User: Which surface of this archaeal GIY-YIG domain-containing protein does the antibody Fv cover?
Target: MDSNELSLLLKGISDWRPFTEYTIRRAPTRPGVYVIRMAGGRRFGRLRGESDILYIGSTEAKKGLRQRLRQYLHPGPTQWTNKRVNQLAKKYEMEVAWYPCDEAGNLEHQLLRRYLEQHDELPPLNHASRKRLKKTLVETIKVSDEGIPEGFSVNNED
Starting Fv: VH: QVQLQQPGTELVNPGASLKMSCKTSGYSFLKAEIHWVKQTPGQGLEWIGAILVALEFTSYSQKFKGKATLTTDTSSSTAYMQLSSLTSEDSAVYYCARGDGSGEDYWGQGTSVTVSS VL: QIVLTQSPSSLAVSVGEKVTLSCKSSQSLDDGFDDKNYLAWYQQKSGRSPKLLLHWYNTRASGVPDRFTGSGSGTDFTLTISSVKAEDLAVYYCQQNATMRWTFGGGTKLEIK

This is the structural model for those sequences.
């Protein structure tokens, strides 16, 4: 599943916009799912096939998508996953799109399941294994660009 | 041309369940987002819920959680809504609608449900 | 959840008159990027299903006459019919679609004197 297929599956998904303070200040204050991709049509290898999708997430909090996405730009001291997304955003051009909905965790789960069925692994920033995720993403980016910073966590990230 | 076909009338007993259909034609059902809407005289249009067919994802209005269940049959390009434990308050017209974000929508003609013994 | 309040609840006018229908949202429907708001207007004639008139508050659906125009932003929206025709007899609903959950206003019934 790449960003083009995702847009066909979720026809009401927002336009893809730069992953920046400007964009996130204008994100909805509603629950929903969000997807982060590499910009510029850049794709990377998966165990099976290719994709441009880096991360699929959700929030069901009252302050919604805006607050959740802002945490990636302003990670707290102990929010290791948010720090890794932030570091990647400083090194590569990334884009975000969102789909406001209730029960966003369920939709996130279905999107991740479909991604896993097509690629035999989760998106690089969604963890199935810290070691495997880091290796796969770094190898792909080294072929086309510089590698991803270390430190993606598995099973216990905040 | 996209069309949504619904049965015109359903007569049901109180306490029964009713599974009504919304058969689509004219393009890919797997890409469909199907919404269900209730209309009673004097209460206007009420959103019941929606299903994203390819993702098998459903979302419901709080009022209709436990009352309505949305499913699909992709082999027949048909969406279904089941209403449980019917009462006279469930007597209404029920529409299925397809929203695709392109500024065009398609509505079925509605199913008139009457709950009486 | 988003609540839409329509006014007036009913209105009777003569053919050729200009009418203005109001829809107010409890939350902003602005998309934040373009001059777009997640509001639609529907026309429903007796015994028929709703028909889309406008989407993104001011964009006419295919085949909708120029006399139907939309305006407003954020929380306040207006449907204007510049010169009412007899065929415009209907109930008009506003609808928000800022999320997958749809919300409808209570409707405005337009009648011809």
């Amino acid at each position: 599943m790449d960003s083009n297929e995702l847009s066909l599956l979720l026809k009401g998904i927002s336009d893809w916009r730069p992953f920046t303070e400007y964009t996130i200040r204008r994100a909805p204050t509603r629950p929903g799912v969000y997807v982060i991709r590499m910009a510029g049509g850049r794709r990377f290898g998966r165990l099976r096939g290719e994709s441009d999708i880096l991360y699929i997430g959700s929030t069901e909090a009252k302050k919604g998508l805006r607050q959740r996405l802002r945490q990636y730009l302003h990670p707290g001291p102990t929010q290791w996953t948010n720090k890794r997304v932030n570091q990647l955003a400083k090194k590569y051009e990334m884009e975000v799109a969102w789909y406001p909905c209730d029960e966003a965790g369920n939709l996130e789960h279905q999107l991740l399941r479909r991604y896993l069925e097509q690629h035999d692994e989760l998106p690089p920033l969604n963890h199935a294994s810290r070691k495997r995720l880091k290796k796969t993403l770094v190898e792909t980016i080294k072929v086309s660009d510089e590698g991803i910073p270390e430190g993606f966590s598995v099973n216990n990230e905040d | 041309q996209v069309q949504l076909q619904q049965p015109g009338t359903e007569l049901v007993n109180p306490g029964a369940s009713l599974k009504m259909s919304c058969k689509t034609s004219g393009y890919s059902f797997l890409k469909a987002e199907i919404h269900w809407v209730k209309q009673t005289p004097g209460q206007g249009l009420e959103w019941i819920g929606a299903i994203l067919v390819a993702l098998e994802f459903t979302s419901y209005s709080q009022k209709f959680k436990g009352k309505a269940t949305l499913t699909t049959d992709t082999s027949s390009s048909t969406a279904y809504m089941q209403l449980s434990s019917l009462t006279s308050e469930d007597s209404a017209v029920y529409y299925c609608a397809r929203g695709d974000g392109s500024g065009e929508d398609y509505w079925g003609q509605g199913t008139s449900v009457t709950v009486s013994s | 959840q988003i609540v839409l309040t329509q006014s007036p609840s009913s209105l009777a006018v003569s053919v050729g008159e200009k009418v203005t229908l109001s829809c107010k949202s409890s939350q902003s429907l602005d998309d934040g990027f373009d001059d777009k708001n997640y509001l639609a207007w529907y026309q429903q004639k007796s015994g028929r299903s709703p028909k889309l008139l406008l989407h993104w508050y001011n964009t006419r659906a295919s085949g909708v006459p120029d006399r139907f125009t939309g305006s407003g932003s954020g929380t306040d929206f207006t449907l204007t019919i510049s010169s009412v025709k007899a065929e415009d007899l209907a109930v008009y609903y506003c609808q928000q679609n800022a999320t997958m959950r749809w919300t409808f206003g209570g409707g405005t019934k337009l009648e011809i004197k």

Reply: The heavy chain covers a helical patch around Leu9, Leu10, Leu107 and Leu111. The light chain lies against Arg17, Tyr22, Trp98 and the stretch around Pro100. Every structure and binding verdict here comes from computation, not experiment. Antibody residues are marked heavy or light and numbered sequentially along each chain; unmarked residues are the target's.

User: The first candidate has glutamine in place of light Gly32, which grazes Arg26 from CDR-L1. Briefly, what happens to binding?

Reply: Predicted binding is greatly impaired, and no reliable pose emerges. The loop may need glycine's small size or flexibility.

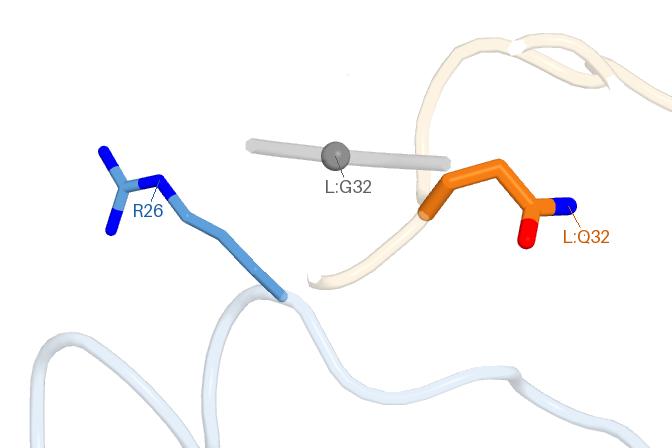
Glutamine in place of light Gly32, overlaid on the baseline pose near Arg26, with the old residue gray, the new orange and the target's blue. These views use one predicted model apiece and draw its polar contacts as dashes; some don't hold up in repeat predictions, and the text doesn't count them.

User: Take phenylalanine in place of heavy Leu52, which brushes Leu10 and Leu107, and arginine in place of light Phe33, which nestles among Arg17, Tyr22, Thr23, Arg26 and Trp98. Is the target bound less tightly?

Reply: Yes, far less tightly in the prediction, with no dependable pose. Arg17 and Arg26 may repel the new arginine, but either edit could be responsible.

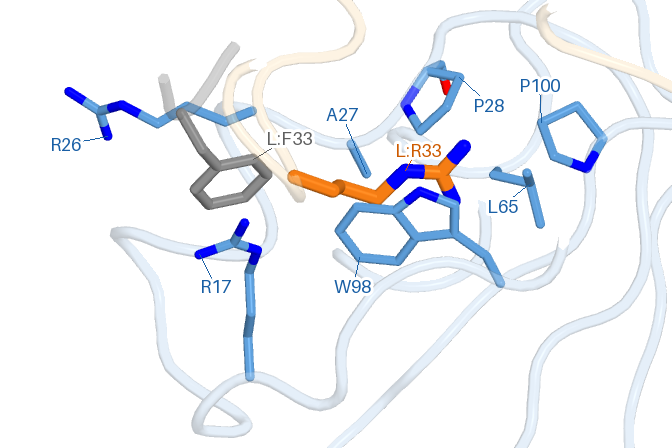
Arginine in place of light Phe33, overlaid on the baseline pose near Arg17, Arg26 and Trp98.

User: Consider isoleucine in place of heavy Ala54, leucine in place of heavy Arg98 and alanine in place of light Ser28. The old alanine skims Leu9 and Arg114, the arginine has no steady target contact, and the serine makes a backbone hydrogen bond with Arg30. True or false: these strengthen binding.

Reply: True, predicted binding improves greatly, and this becomes the baseline. Heavy Ile54 in CDR-H2 rests against Leu9 and Arg114, while the other new residues make no lasting target contact. Heavy Leu55 gains Gln110, and light Asp35 pairs with Arg17, though near the like-charged Asp15. Fuller hydrophobic packing plausibly helps, but no edit is tested alone.

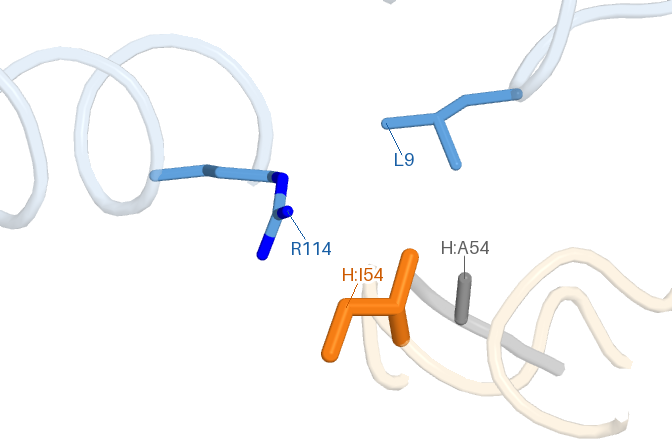
Isoleucine in place of heavy Ala54, with Leu9 and Arg114.

User: Categorise tyrosine in place of heavy Phe57, glutamate in place of light Ala98 and tyrosine in place of light Met100. The phenylalanine lies against Glu103, Asn106 and Leu107, the alanine grazes Pro100, and the methionine meets Tyr99.

Reply: Strongly affinity-reducing, as modelled. Yet heavy Tyr57 hydrogen-bonds to Glu103, light Glu98 pairs with Arg30, and light Tyr100 engages Tyr99, Cys101 and the Asp102 backbone. These contacts don't explain the loss, though stripping water from new polar groups may be costly.

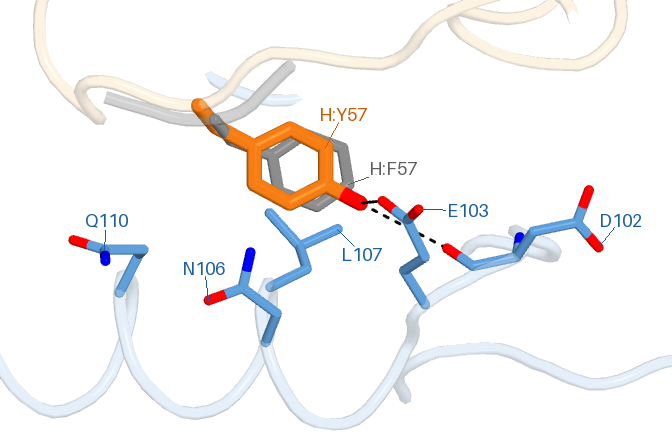
Tyrosine in place of heavy Phe57, with Glu103, Asn106 and Leu107.

User: What about lysine in place of heavy Leu52, at the edge of Leu9, Leu10 and Leu107, with tyrosine in place of light Phe33, in the Tyr22 and Trp98 pocket? Briefly, the effect on binding?

Reply: They severely impair predicted binding, leaving the pose uncertain. A charge beside leucines is a likely problem, although the pocket may also disfavor a hydroxyl.

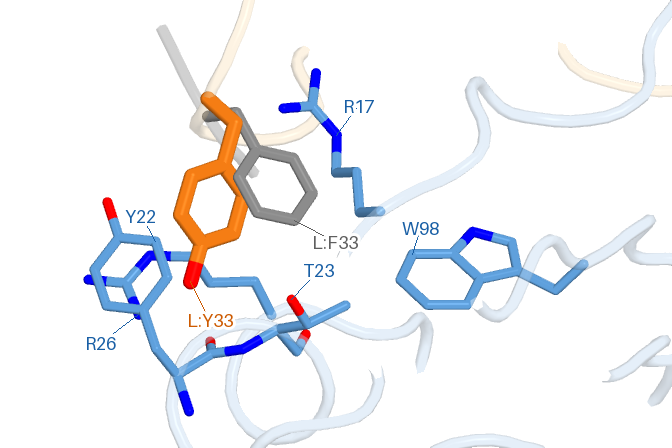
Tyrosine in place of light Phe33, overlaid on the baseline pose near Tyr22 and Trp98.

User: Light Asp31 pairs with Arg17 near Asp15, and light Arg101 with Asp102 and Glu103. Is binding looser with asparagine in place of the former and histidine in place of the latter?

Reply: Yes, it is expected to be much looser, and no trustworthy pose appears. Removing salt bridges from both loops together may be too costly, or a new side chain may fit poorly.

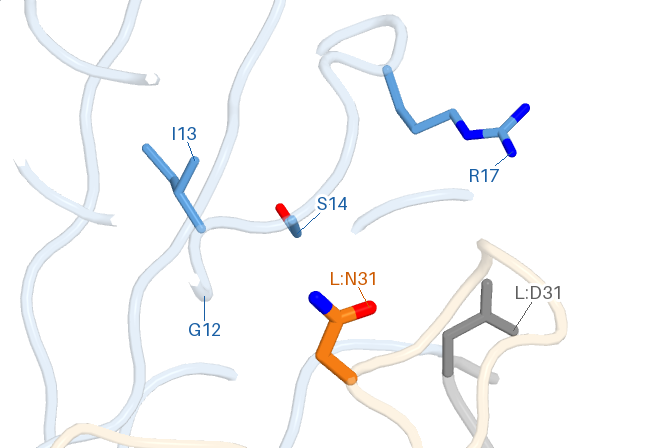
Asparagine in place of light Asp31, with Gly12, Ile13, Ser14 and Arg17.

User: Suppose glutamate goes in place of both light Phe33, beside Tyr22 and Trp98, and light Thr99, which leans on Pro100. True or false: binding strengthens.

Reply: False; computed binding gets far weaker, without a credible pose. Despite the nearby arginines, carboxylates probably substitute poorly for packing against rings, though the edits' effects can't be separated.

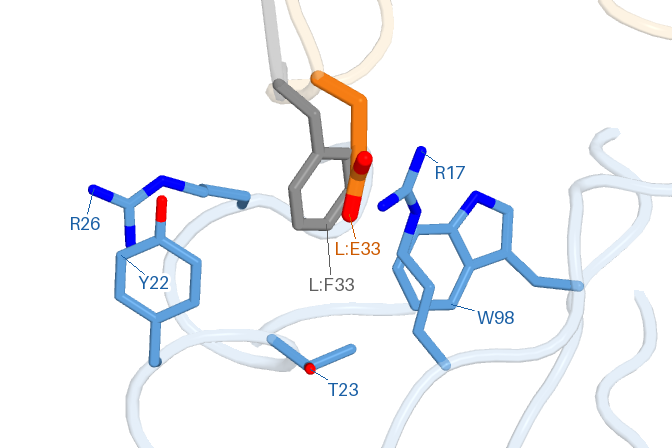
Glutamate in place of light Phe33, overlaid on the baseline pose near Arg17, Tyr22 and Trp98.

User: Categorise glutamate in place of heavy Asp100, a CDR-H3 residue that just reaches Lys11.

Reply: Affinity-enhancing in the prediction, so it joins the baseline. The glutamate still only brushes Lys11, while heavy Phe57 gains contact with Cys101. Longer reach may position the charge better, but the contacts don't settle it.

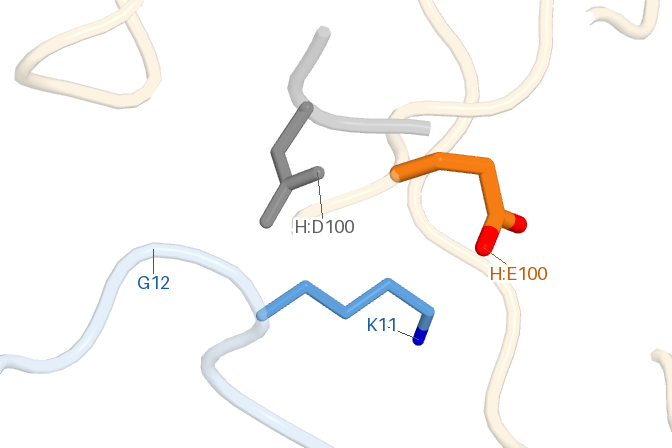
Glutamate in place of heavy Asp100, with Lys11 and Gly12.

User: Heavy Lys31 in CDR-H1 makes a backbone hydrogen bond with Lys11, which heavy Gly99 grazes. Briefly, how do tyrosine in place of heavy Lys31 and arginine in place of heavy Gly99 affect binding?

Reply: They improve predicted binding, and both enter the baseline. Heavy Tyr31 keeps the backbone bond, lies along Glu5, Leu8 and Leu9, and hydrogen-bonds to Glu5. Heavy Arg99 and heavy Glu33 press against Lys11. This wider coverage seems to outweigh heavy Ile54 losing Leu9 and light Asp31 losing its salt bridge.

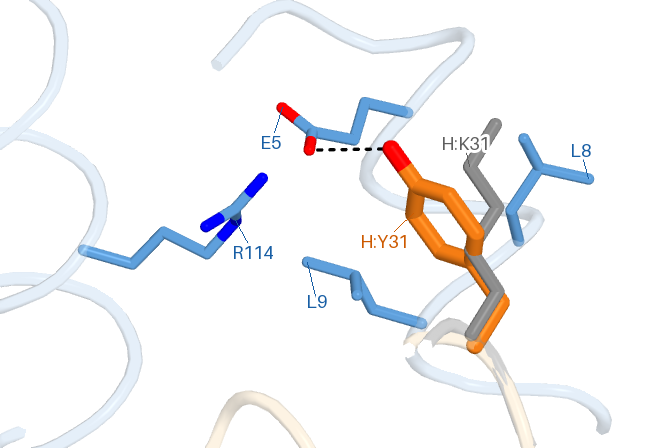
Tyrosine in place of heavy Lys31, with Glu5, Leu8 and Leu9.

User: Is the target held less tightly with arginine in place of heavy Ser59, which hydrogen-bonds to Glu103, and isoleucine in place of light Met100, now skimming Tyr99 and Pro100?

Reply: Yes, far less tightly, as modelled. The pose shifts: heavy Arg59 pairs with Glu117, light Ile100 grazes Arg113 and Glu117, and heavy Phe57 leaves Glu103 and Asn106. The new salt bridge apparently cannot repay the disrupted packing.

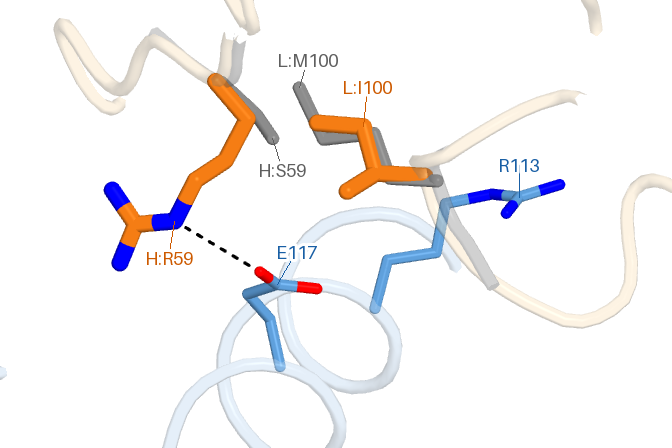
Arginine in place of heavy Ser59 and isoleucine in place of light Met100, near Arg113 and Glu117, with the old binder overlaid on the new pose.

User: True or false: glutamine in place of light Arg101, the CDR-L3 partner of Asp102 and Glu103, strengthens binding.

Reply: False; predicted binding is essentially unchanged, and the baseline stays. Glutamine rests against Asp102, and heavy Tyr27 gains a hydrogen bond to Lys11. Those salt bridges look dispensable here, so their loss alone may not explain the histidine candidate's result.

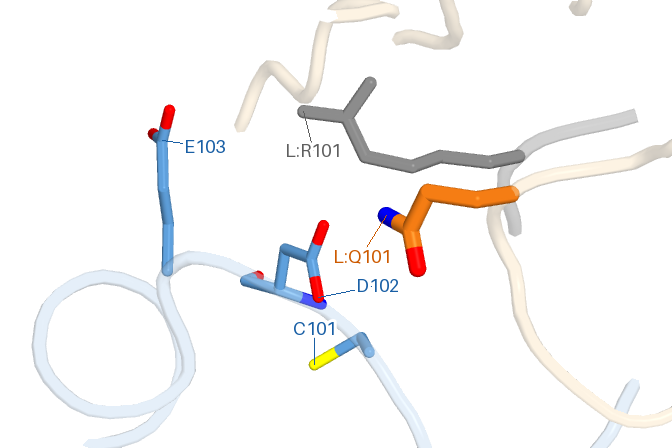
Glutamine in place of light Arg101, with Cys101, Asp102 and Glu103.

User: Categorise tryptophan in place of heavy Ser59, the hydrogen-bond partner of Glu103.

Reply: Affinity-reducing, by computation. Tryptophan loses that bond and hardly reaches Tyr99. Light Met100 gains Cys101, but light Thr99 leaves Pro100 and heavy Leu55 loses its backbone bond with Arg113. Like the arginine candidate, this suggests the position suits something small.

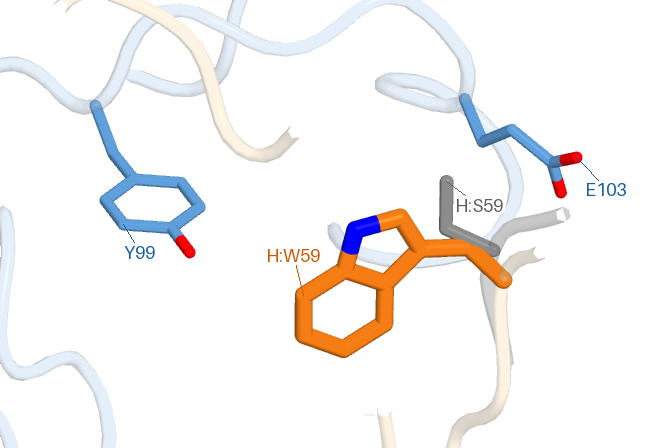
Tryptophan in place of heavy Ser59, with Tyr99 and Glu103.

User: Consider asparagine in place of heavy Leu55, valine in place of heavy Phe57 and proline in place of light Ala98. The leucine sits among Leu9, Gln110, Leu111 and Arg114, the phenylalanine covers Cys101, Glu103, Asn106 and Leu107, and the alanine brushes Arg30 and Pro100. Briefly, what happens to binding?

Reply: Modelled binding is greatly impaired, with no convincing pose. Loss of hydrophobic packing in CDR-H2 is a plausible cause, though proline could also distort CDR-L3.

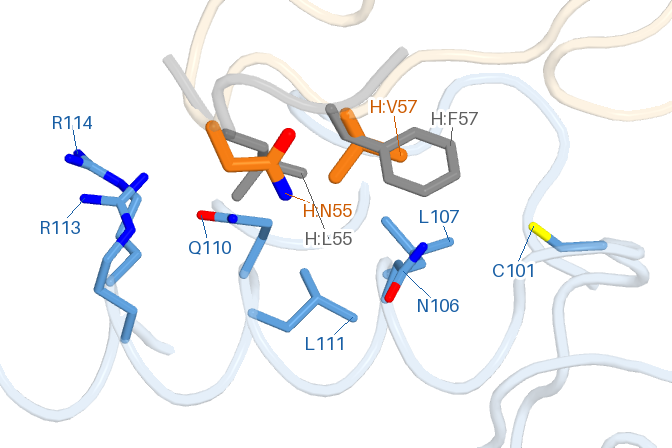
Asparagine in place of heavy Leu55 and valine in place of heavy Phe57, overlaid on the baseline pose near Leu107, Leu111 and Arg114.

User: Is the target bound less tightly with tryptophan in place of heavy Tyr31, which covers Glu5, Leu8 and Leu9?

Reply: Yes, less tightly in the prediction. Tryptophan keeps that packing and the backbone bond with Lys11, but loses the hydrogen bond to Glu5, suggesting that tyrosine's hydroxyl matters.

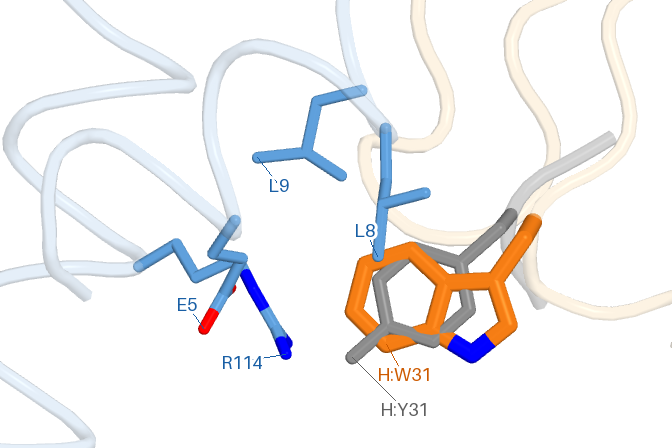
Tryptophan in place of heavy Tyr31, with Glu5, Leu8 and Leu9.

User: Which candidate is best overall?

Reply: The one carrying heavy Tyr31, heavy Ile54, heavy Leu98, heavy Arg99, heavy Glu100 and light Ala28. Its interface is confidently modelled, and it is predicted to bind far better than the start.
Sequence: VH: QVQLQQPGTELVNPGASLKMSCKTSGYSFLYAEIHWVKQTPGQGLEWIGAILVILEFTSYSQKFKGKATLTTDTSSSTAYMQLSSLTSEDSAVYYCALREGSGEDYWGQGTSVTVSS VL: QIVLTQSPSSLAVSVGEKVTLSCKSSQALDDGFDDKNYLAWYQQKSGRSPKLLLHWYNTRASGVPDRFTGSGSGTDFTLTISSVKAEDLAVYYCQQNATMRWTFGGGTKLEIK

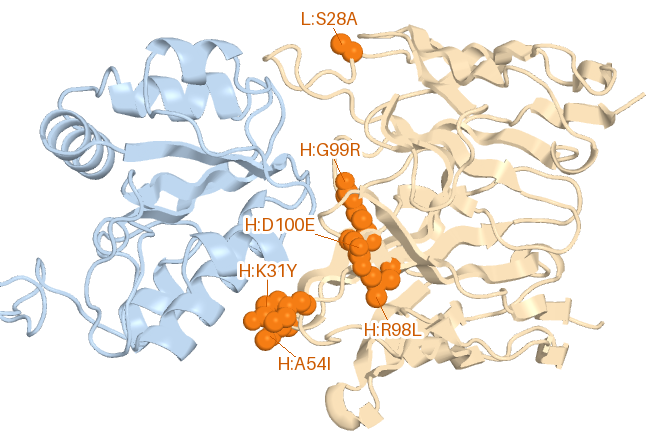
The whole final complex, with the target pale blue, the binder pale orange and side chains that differ from the start as orange spheres.

User: What does this target want from a binder?

Reply: The predictions favor a hydrophobic CDR-H2, with heavy Ile54, heavy Leu55 and heavy Phe57 over the helical patch, and a small hydrogen-bonding residue, heavy Ser59, facing Glu103. They also favor heavy Tyr31, whose ring and hydroxyl suit Leu8, Leu9 and Glu5, with heavy Arg99 and heavy Glu100 near Lys11.

Light Gly32 is best kept, along with light Phe33 in its aromatic pocket and light Thr99 against Pro100. Light Asp35 and light Lys36 complement Arg17 and Asp15, whereas light Arg101 can give way to glutamine.

The predictions disfavor bulk in place of heavy Ser59. They also argue against charged or more polar residues at the hydrophobic contacts, though that evidence comes from combined edits. Extra salt bridges and hydrogen bonds do not by themselves ensure better predicted binding.